Side-chain changes in a minibinder against a NUDIX domain protein

A tyrosine offered its polar hydroxyl group amid the largely hydrophobic strands of this site on the NUDIX domain-containing protein of Soehngenia longivitae. A 67-residue minibinder was modelled against that surface. All structures and binding effects described here were computed, not measured.

Target sequence: MVMIMLINYFVTAFLRYNNSFLLQKRSEEAKIAPGMWYGVGGHIESNEFQTPNVAILREIYEETGLDSNVIDSINLKYVALNYEDSIYINYIYFGSIKTNKVIANDEGDLTFVEIEEIKLKKFHPLISACLEHGINDNSNAIYTAILDVNGNTKFVEIRGEIDER

Starting binder sequence: MTPEEREEAAREAREQAAGLGIPDPAVLLLKDYDLDSVDDKVRFADAIHRFAEQGVESVVVLVEPPS

The two are predicted to dock like this:
């Protein structure tokens, strides 16, 4: 079988403030995951493919106005792969922030969601599994995240190579 | 597939990619790849991540199922 596939490279951040995460709800008219909740992030740009940590900081600043002065930590936790007609790879970061003051603009869908209320929000299954797993995993391990045939997310620890790249 | 058959398949796929405006995709061969296997999906993810480190934006994927 031969597949000609484009690779779509994404970065996503789950930014924690106290007992809450900065999340957003996609438009009901969105082409991808309409009406579903998501972290802060977007496409990796061509000059960022070797530096996804630069891409995530750029996306955080563009979407929220938050910069390195208020970001206590930001660490890669998941490399999530999904594919259909295209390949989707999402570098998912967990971080903590010192403030809940984001720039109010016409994107007004950014919301600090209490951890206990996250389960009440609709996410893509791969995204919600990564968020739930990351809330409960206090290790510094990085995981590949994939959907199995039953739609359950599986996590496989990555040994060493991605941290350096 | 034989090595010759793999080379021909890659050549044809690059020609199709060029027709779509993708003139120089990387080629990824997934041997003994089970679409339902978690371990094989992890192999795929690792390969795609390595392409990211090389600045690769498009790929032709040749999938050979388990025999």
């Amino acid at each position: 079988m031969v597949m000609i596939m484009l690779i779509n490279y994404f970065v996503t951040a789950f930014l924690r403030y106290n007992n809450s995460f900065l999340l957003q709800k996609r438009s009901e008219e969105a082409k991808i995951a309409p009406g579903m909740w998501y972290g802060v992030g977007g496409h990796i740009e061509s000059n960022e493919f070797q530096t996804p940590n630069v891409a995530i900081l750029r996306e955080i600043y563009e979407e929220t106005g938050l910069d390195s002065n208020v970001i206590d930590s930001i660490n890669l936790k998941y490399v999530a792969l999904n594919y259909e007609d295209s390949i989707y790879i999402n570098y998912i970061y967990f971080g903590s922030i010192k403030t809940n003051k984001v720039i109010a603009n016409d994107e007004g869908d950014l919301t600090f969601v209490e951890i206990e209320e996250i389960k009440l929000k609709k996410f893509h299954p791969l995204i919600s599994a990564c968020l739930e797993h990351g809330i409960n995993d206090n290790s510094n391990a990085i995981y590949t995240a994939i959907l199995d045939v039953n739609g359950n997310t599986k996590f496989v620890e990555i040994r060493g190579e991605i941290d350096e790249r | 597939m034989t090595p010759e058959e793999r080379e021909e398949a890659a050549r044809e796929a690059r020609e199709q990619a060029a027709g779509l405006g993708i003139p120089d995709p990387a080629v990824l061969l997934l041997k003994d790849y089970d679409l339902d296997s978690v371990d094989d999906k992890v192999r795929f993810a690792d390969a795609i991540h390595r392409f990211a480190e090389q600045g690769v934006e498009s790929v032709v994927v040749l999938v050979e199922p388990p025999s």

That tyrosine, target Tyr91, began hydrogen-bonded to His49 in the binder's third helix, which lay across the target's strands. The binder's second strand paired with the target's N-terminal segment. Each mutant was built on the running best, initially this starting design, and compared with it.

Mutant 1. Our model suggested that V63I enhanced recognition of the target. At the end of the binder's second strand, valine had packed against target Met1 and formed a backbone hydrogen bond with it. Isoleucine kept both contacts and also reached target Met3, so its extra carbon probably buried more hydrophobic surface. The change was carried forward.

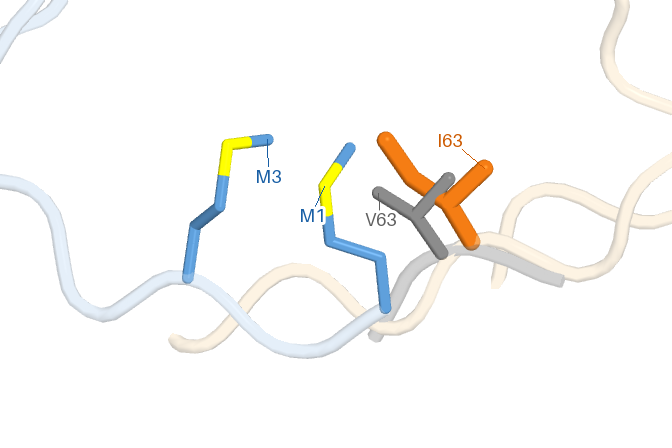
V63I beside target Met1 and Met3, with the old side chain gray, the new one orange and target residues blue. Only one of the repeated predictions is pictured each time, with dashes for its possible hydrogen bonds; a bond that most other predictions lack is treated as absent in the text.

Mutant 2. In comparison to the running best, the binder carrying V38P, Q54N and V56I showed a large predicted loss of affinity. In the third helix, binder Val38 had rested on target Ile146 and Lys154, while Gln54 had no steady partner. The backbone of binder Val56, in the following loop, had bonded to target Tyr9. The mutant could not be placed reliably on the target, and all three changes were discarded.

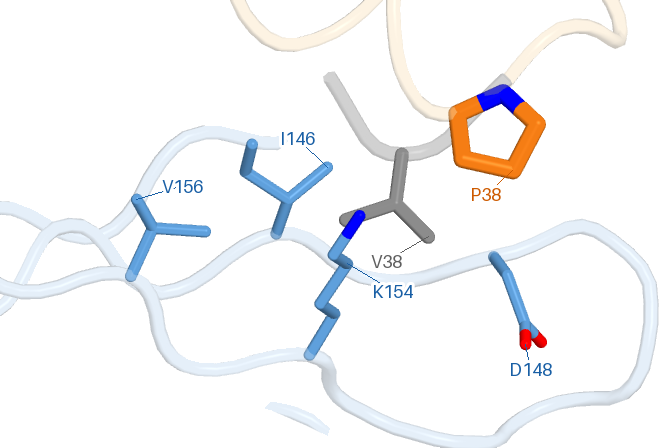
V38P with target Ile146, Asp148, Lys154 and Val156.

Mutant 3. Together, L30I, F44L and A45L compromised predicted affinity. Binder position 30, in the first strand, stayed clear of the target. In the third helix, Phe44 had covered target Leu81, Tyr83 and Ile87, whereas leucine only grazed Ile87. Binder Leu45 left alanine's partner, target Leu81, for Val79, Ile89 and Thr144. The binder shifted and its first helix lost contact with target Ile4. Moving bulk along the helix may have disturbed its seating, and the set was dropped.

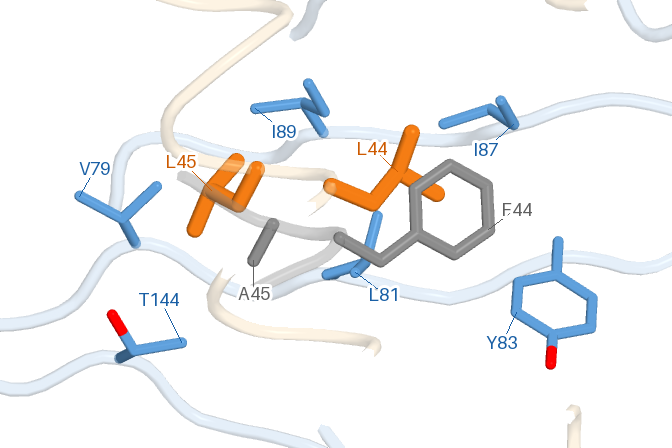
A45L and F44L among target Val79, Leu81, Tyr83, Ile87, Ile89 and Thr144.

Mutant 4. V38P alone made the binder bind far worse in the model, again leaving no dependable arrangement of the complex. This change was therefore enough to account for mutant 2. Proline may have failed to replace valine's packing on target Ile146 and Lys154, or strained the backbone locally. Valine was retained.

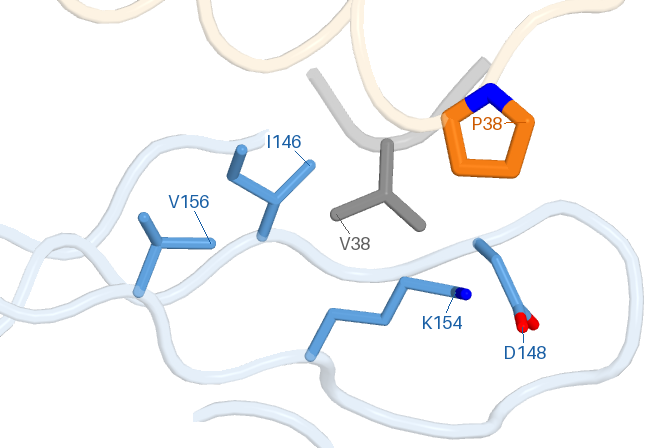
V38P near target Ile146, Asp148, Lys154 and Val156.

Mutant 5. Our model suggested that F44L, D46E and S58V together improved recognition. Binder Leu44 kept only target Leu81 of phenylalanine's three partners, while Glu46 reached target Ile158 where aspartate had made no steady contact. In the second strand, Ser58 had merely brushed the target; valine, which favors strands, packed on target Ile7 and bonded through its backbone to Tyr9. The binder shifted, bringing its Leu20, Leu35 and Val38 against target Leu6, Tyr83 and Asp148, respectively. F44L had also appeared in mutant 3, so its effect may depend on its neighbors. All three changes were kept, though none could be credited individually.

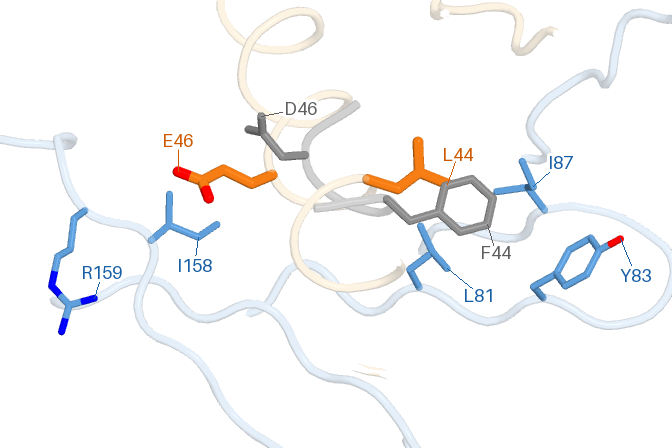
F44L and D46E with target Leu81, Tyr83, Ile87, Ile158 and Arg159.

Mutant 6. Relative to the running best, the binder with A13L, K41R and L44R showed a steep fall in computed affinity. Ala13, in the first helix, had lightly touched target Val2 and Ile4. Binder Lys41 and Leu44 had shared target Leu81, with the lysine also on Ile146. No credible complex emerged. Forcing a charged arginine onto a hydrophobic patch was a plausible cause, though not an isolated one, and the set was rejected.

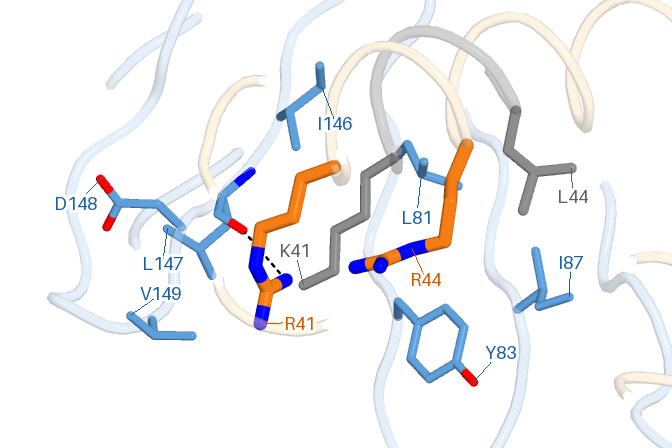
K41R and L44R near target Leu81, Tyr83, Ile87 and Ile146.

Mutant 7. The paired changes V42L and L62E reduced predicted affinity. Binder Leu42 added target Thr144 and Ile146 to valine's contact with Val156, but binder Ala45 and Ala52 lost their contacts with target Thr144 and Tyr91. In the second strand, Glu62 gave up leucine's packing on target Met5 and gained a backbone bond to Met3. Either a crowded helix or the lost hydrophobic contact could have been responsible. Neither change was kept.

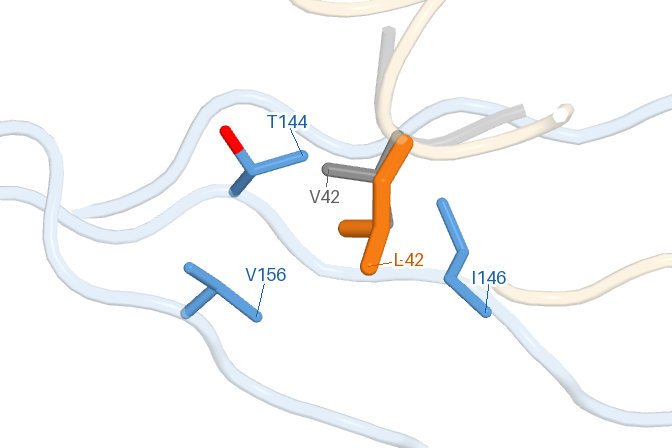
V42L against target Thr144, Ile146 and Val156.

Mutant 8. With V42P, E46F and H49V, all in the third helix, the binder was predicted to bind about as well as before. Pro42 kept target Val156 and added Thr144, and Phe46 kept target Ile158 and added Ile162. Val49 touched target Tyr91 in place of Val79 and Ile158, which histidine had by then come to contact. Gains and losses may have cancelled, and proline was evidently not ruled out everywhere in this helix. The running best was unchanged.

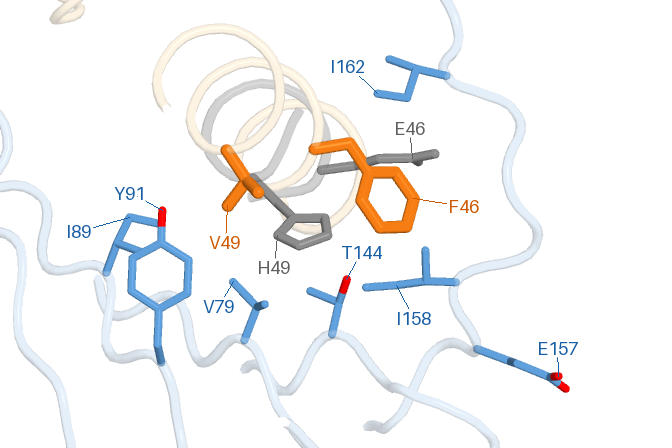
H49V and E46F with target Val79, Tyr91, Ile158 and Ile162.

Mutant 9. Our model suggested that L30I with H49N enhanced recognition. Binder position 30 again made no steady contact. Asn49 traded histidine's packing on target Val79 and Ile158 for hydrogen bonds to Tyr91 and Arg165 and packing on Tyr91 and Ile162. Binder Glu53 also engaged target Gln50 and Arg165. A small amide that both donates and accepts hydrogen bonds seemed well suited to this polar edge, although an indirect contribution from Ile30 could not be excluded. Both changes were adopted.

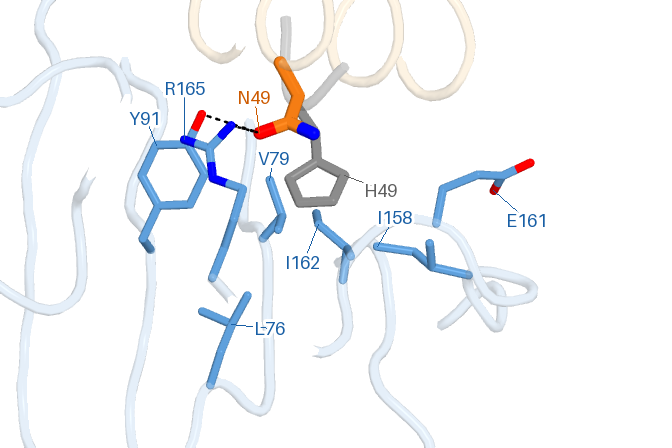
H49N with target Val79, Tyr91, Ile158, Ile162 and Arg165.

Mutant 10. Compared with the running best, the binder carrying Q16F, L44F and V58F showed a large loss of modelled affinity. In the first helix, Gln16 had bonded to the backbone of target Val2 and packed on Ile4. Binder Leu44 and Val58 had rested on target Leu81 and Ile7. With three added rings, the complex was no longer predicted with confidence. Crowding was possible, though phenylalanine had fitted at position 44 in the starting design. The set was discarded.

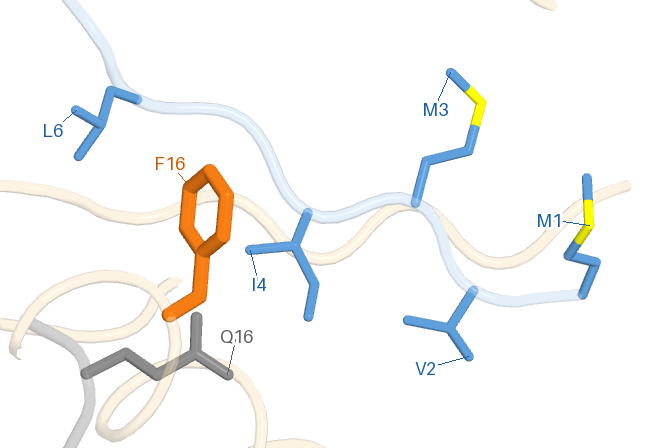
Q16F beside target residues Met1 to Ile4 and Leu6.

Mutant 11. The combination of Q16W, A52S and V61M severely compromised predicted affinity. Binder Trp16 spread over target Ile4, Met5 and Leu6, but both it and binder Glu12 lacked the former bonds to the Val2 backbone. Binder Ser52 exchanged packing on target Phe49 for a hydrogen bond to Tyr91, and Met61 added target Ile4 to its Val2 contact. The salt bridge from binder Glu53 to target Arg165 also disappeared. The extra packing apparently did not repay these losses, and the changes were dropped.

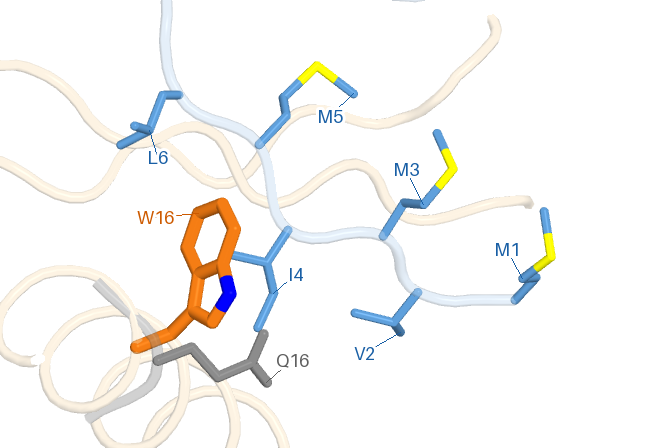
Q16W along target residues Met1 to Leu6.

Mutant 12. E57A made the binder bind much worse, according to the model. In the loop before the second strand, glutamate had lain against target Tyr9 and Phe49; alanine reached only Phe49. Both first-helix bonds to target Val2 were lost as well. The glutamate's length probably helped hold the binder in place, showing how a charged residue can serve through packing. It was retained.

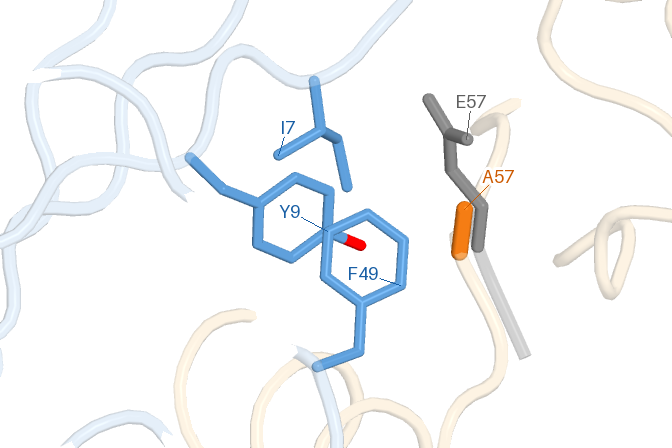
E57A with target Ile7, Tyr9 and Phe49.

Mutant 13. Our model suggested that N49L, A52S and E57I greatly hindered recognition. Binder Leu49 packed on target Val79, Tyr91 and Ile162 but lacked asparagine's hydrogen bonds. Binder Ser52 bonded to target Tyr91 and the Phe49 backbone. Ile57, like alanine before it, kept target Phe49 and lost Tyr9, and the binder shifted. That recurring loss may have sufficed to explain the result, and the set was rejected.

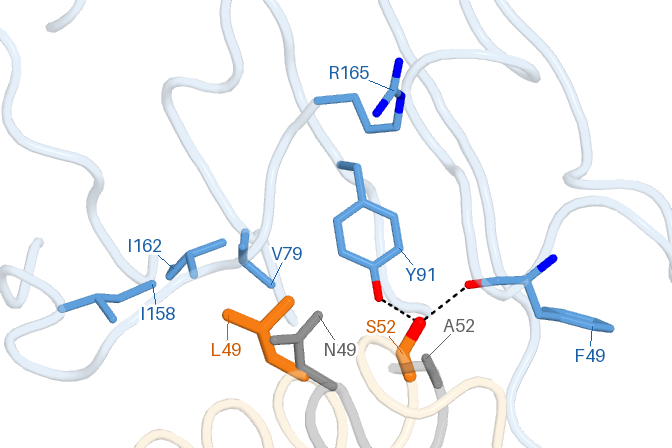
N49L and A52S among target Phe49, Val79, Tyr91, Ile162 and Arg165.

Mutant 14. Against the running best, the binder with I48M and V60L showed a sharp drop in predicted affinity. Binder Ile48 had nestled among target Ile7, Tyr9 and Ile89, and methionine lost Tyr9. Binder Val60 had paired with the backbone of target Met5 and packed on Ile87, whereas leucine touched only Leu6. Both original side chains branch close to the backbone, a shape that may have suited this central region. Neither change was kept.

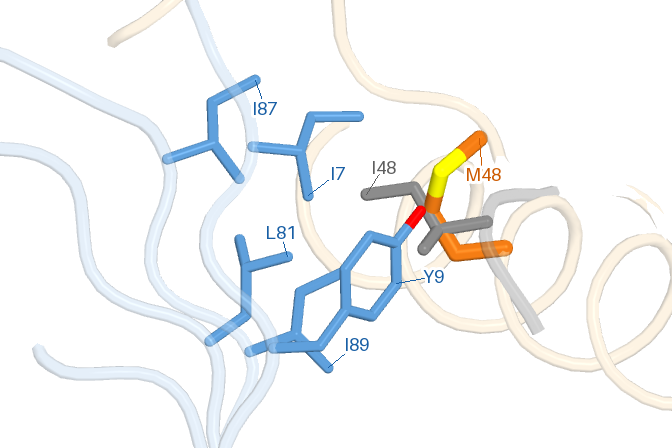
I48M with target Ile7, Tyr9, Leu81, Ile87 and Ile89.

Mutant 15. The E53R mutation left predicted affinity about the same. Late in the third helix, arginine kept the backbone bond to target Gln50 and replaced glutamate's salt bridge to Arg165 with one to Glu161. Binder Asn49 lost a hydrogen bond to target Arg165. With both charges nearby, the target could apparently accommodate either sign here. Glutamate stayed.

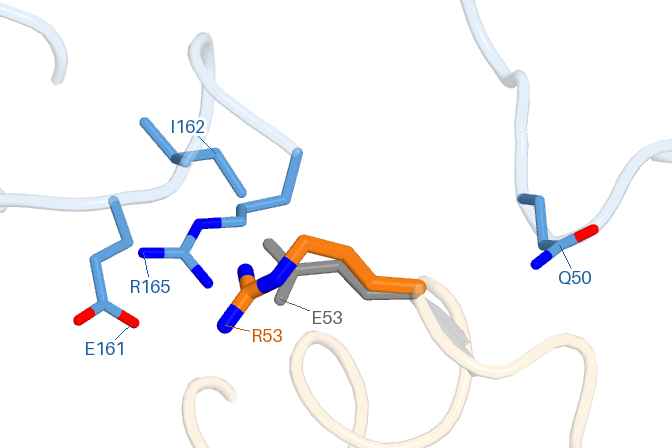
E53R with target Gln50, Glu161, Ile162 and Arg165.

Mutant 16. I22V made the binder bind no differently, as far as the model could tell. This loop position only skimmed target Leu6 with either side chain, so one carbon fewer probably mattered little. Binder Val59 picked up a contact with the same leucine. The change was not carried forward.

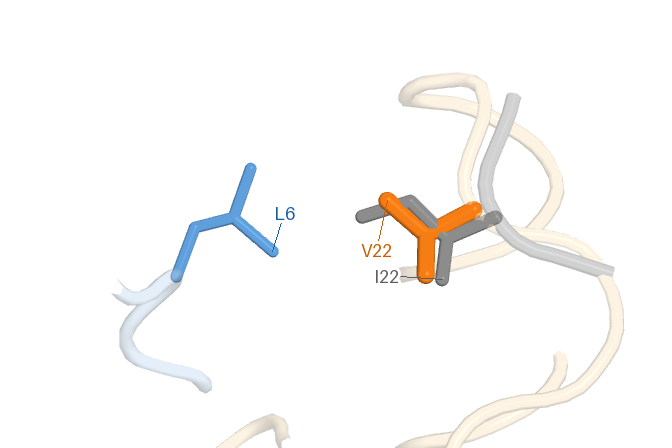
I22V beside target Leu6.

Mutant 17. Our model suggested that E53D with E57D strongly impaired recognition, and it found no convincing placement for the binder. Both changes preserved charge while shortening the side chain. Binder Asp53 may have fallen short of target Arg165, and Asp57 of Tyr9 and Phe49. Earlier mutants made position 57 the likelier cause, but the two were not separated. Both were discarded.

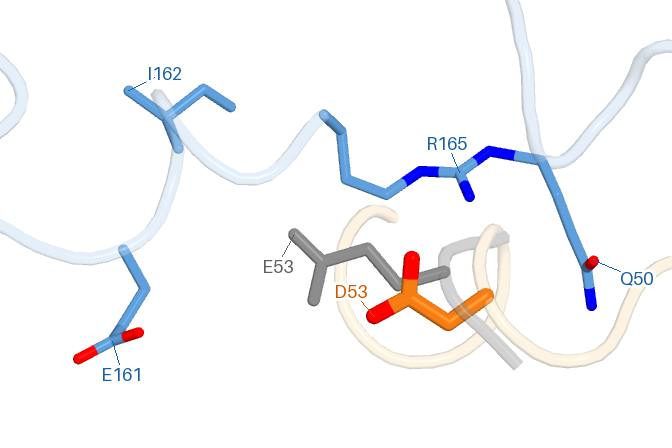
E53D near target Gln50, Glu161, Ile162 and Arg165.

Mutant 18. In comparison to the running best, the binder carrying V38P showed a large predicted loss of affinity. Binder Val38 now packed on target Ile146, Asp148 and Lys154, and proline once more left the complex without a reliable structure. The improvements elsewhere had not made this change tolerable, and it was rejected.

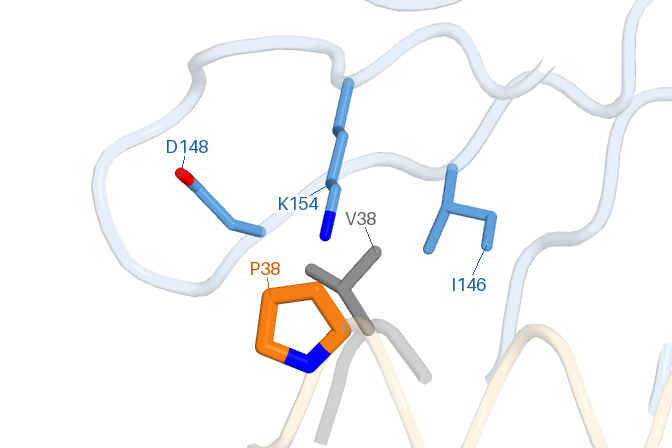
V38P with target Ile146, Asp148 and Lys154.

The best design overall was mutant 9, which carried L30I, F44L, D46E, H49N, S58V and V63I. It had a confidently modelled interface and was predicted to bind far better than the starting design.

Final binder sequence: MTPEEREEAAREAREQAAGLGIPDPAVLLIKDYDLDSVDDKVRLAEAINRFAEQGVEVVVVLIEPPS

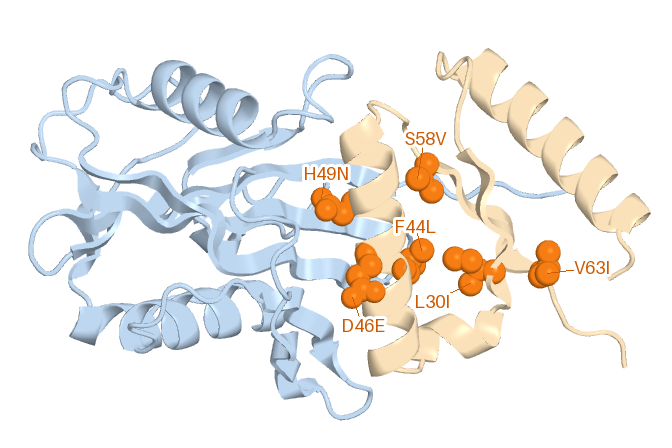
The final complex, with the target pale blue, the binder pale orange and side chains that differ from the start as orange spheres.

The predictions favored a binder that laid moderately sized aliphatic side chains on the target's strands: Val38 and Val42 around target Ile146, Leu44 and Ala45 on Leu81, and Ile48 among Ile7, Tyr9 and Ile89. Along the target's N-terminal segment, they favored binder Val58, Val60 and Leu62, with Gln16 bonding to the target backbone. At the polar edge, the preferred design placed Asn49 by target Tyr91 and Arg165, while binder position 53 accepted a long side chain of either charge. Binder position 57 did best as glutamate, reaching both Tyr9 and Phe49 of the target. The clearest changes to avoid were proline at binder position 38 and alanine at 57. Evidence from combined changes also argued against added aromatic bulk at 16 and 58, charge at 44 and 62, serine at 52, and longer side chains at 45, 48 and 60.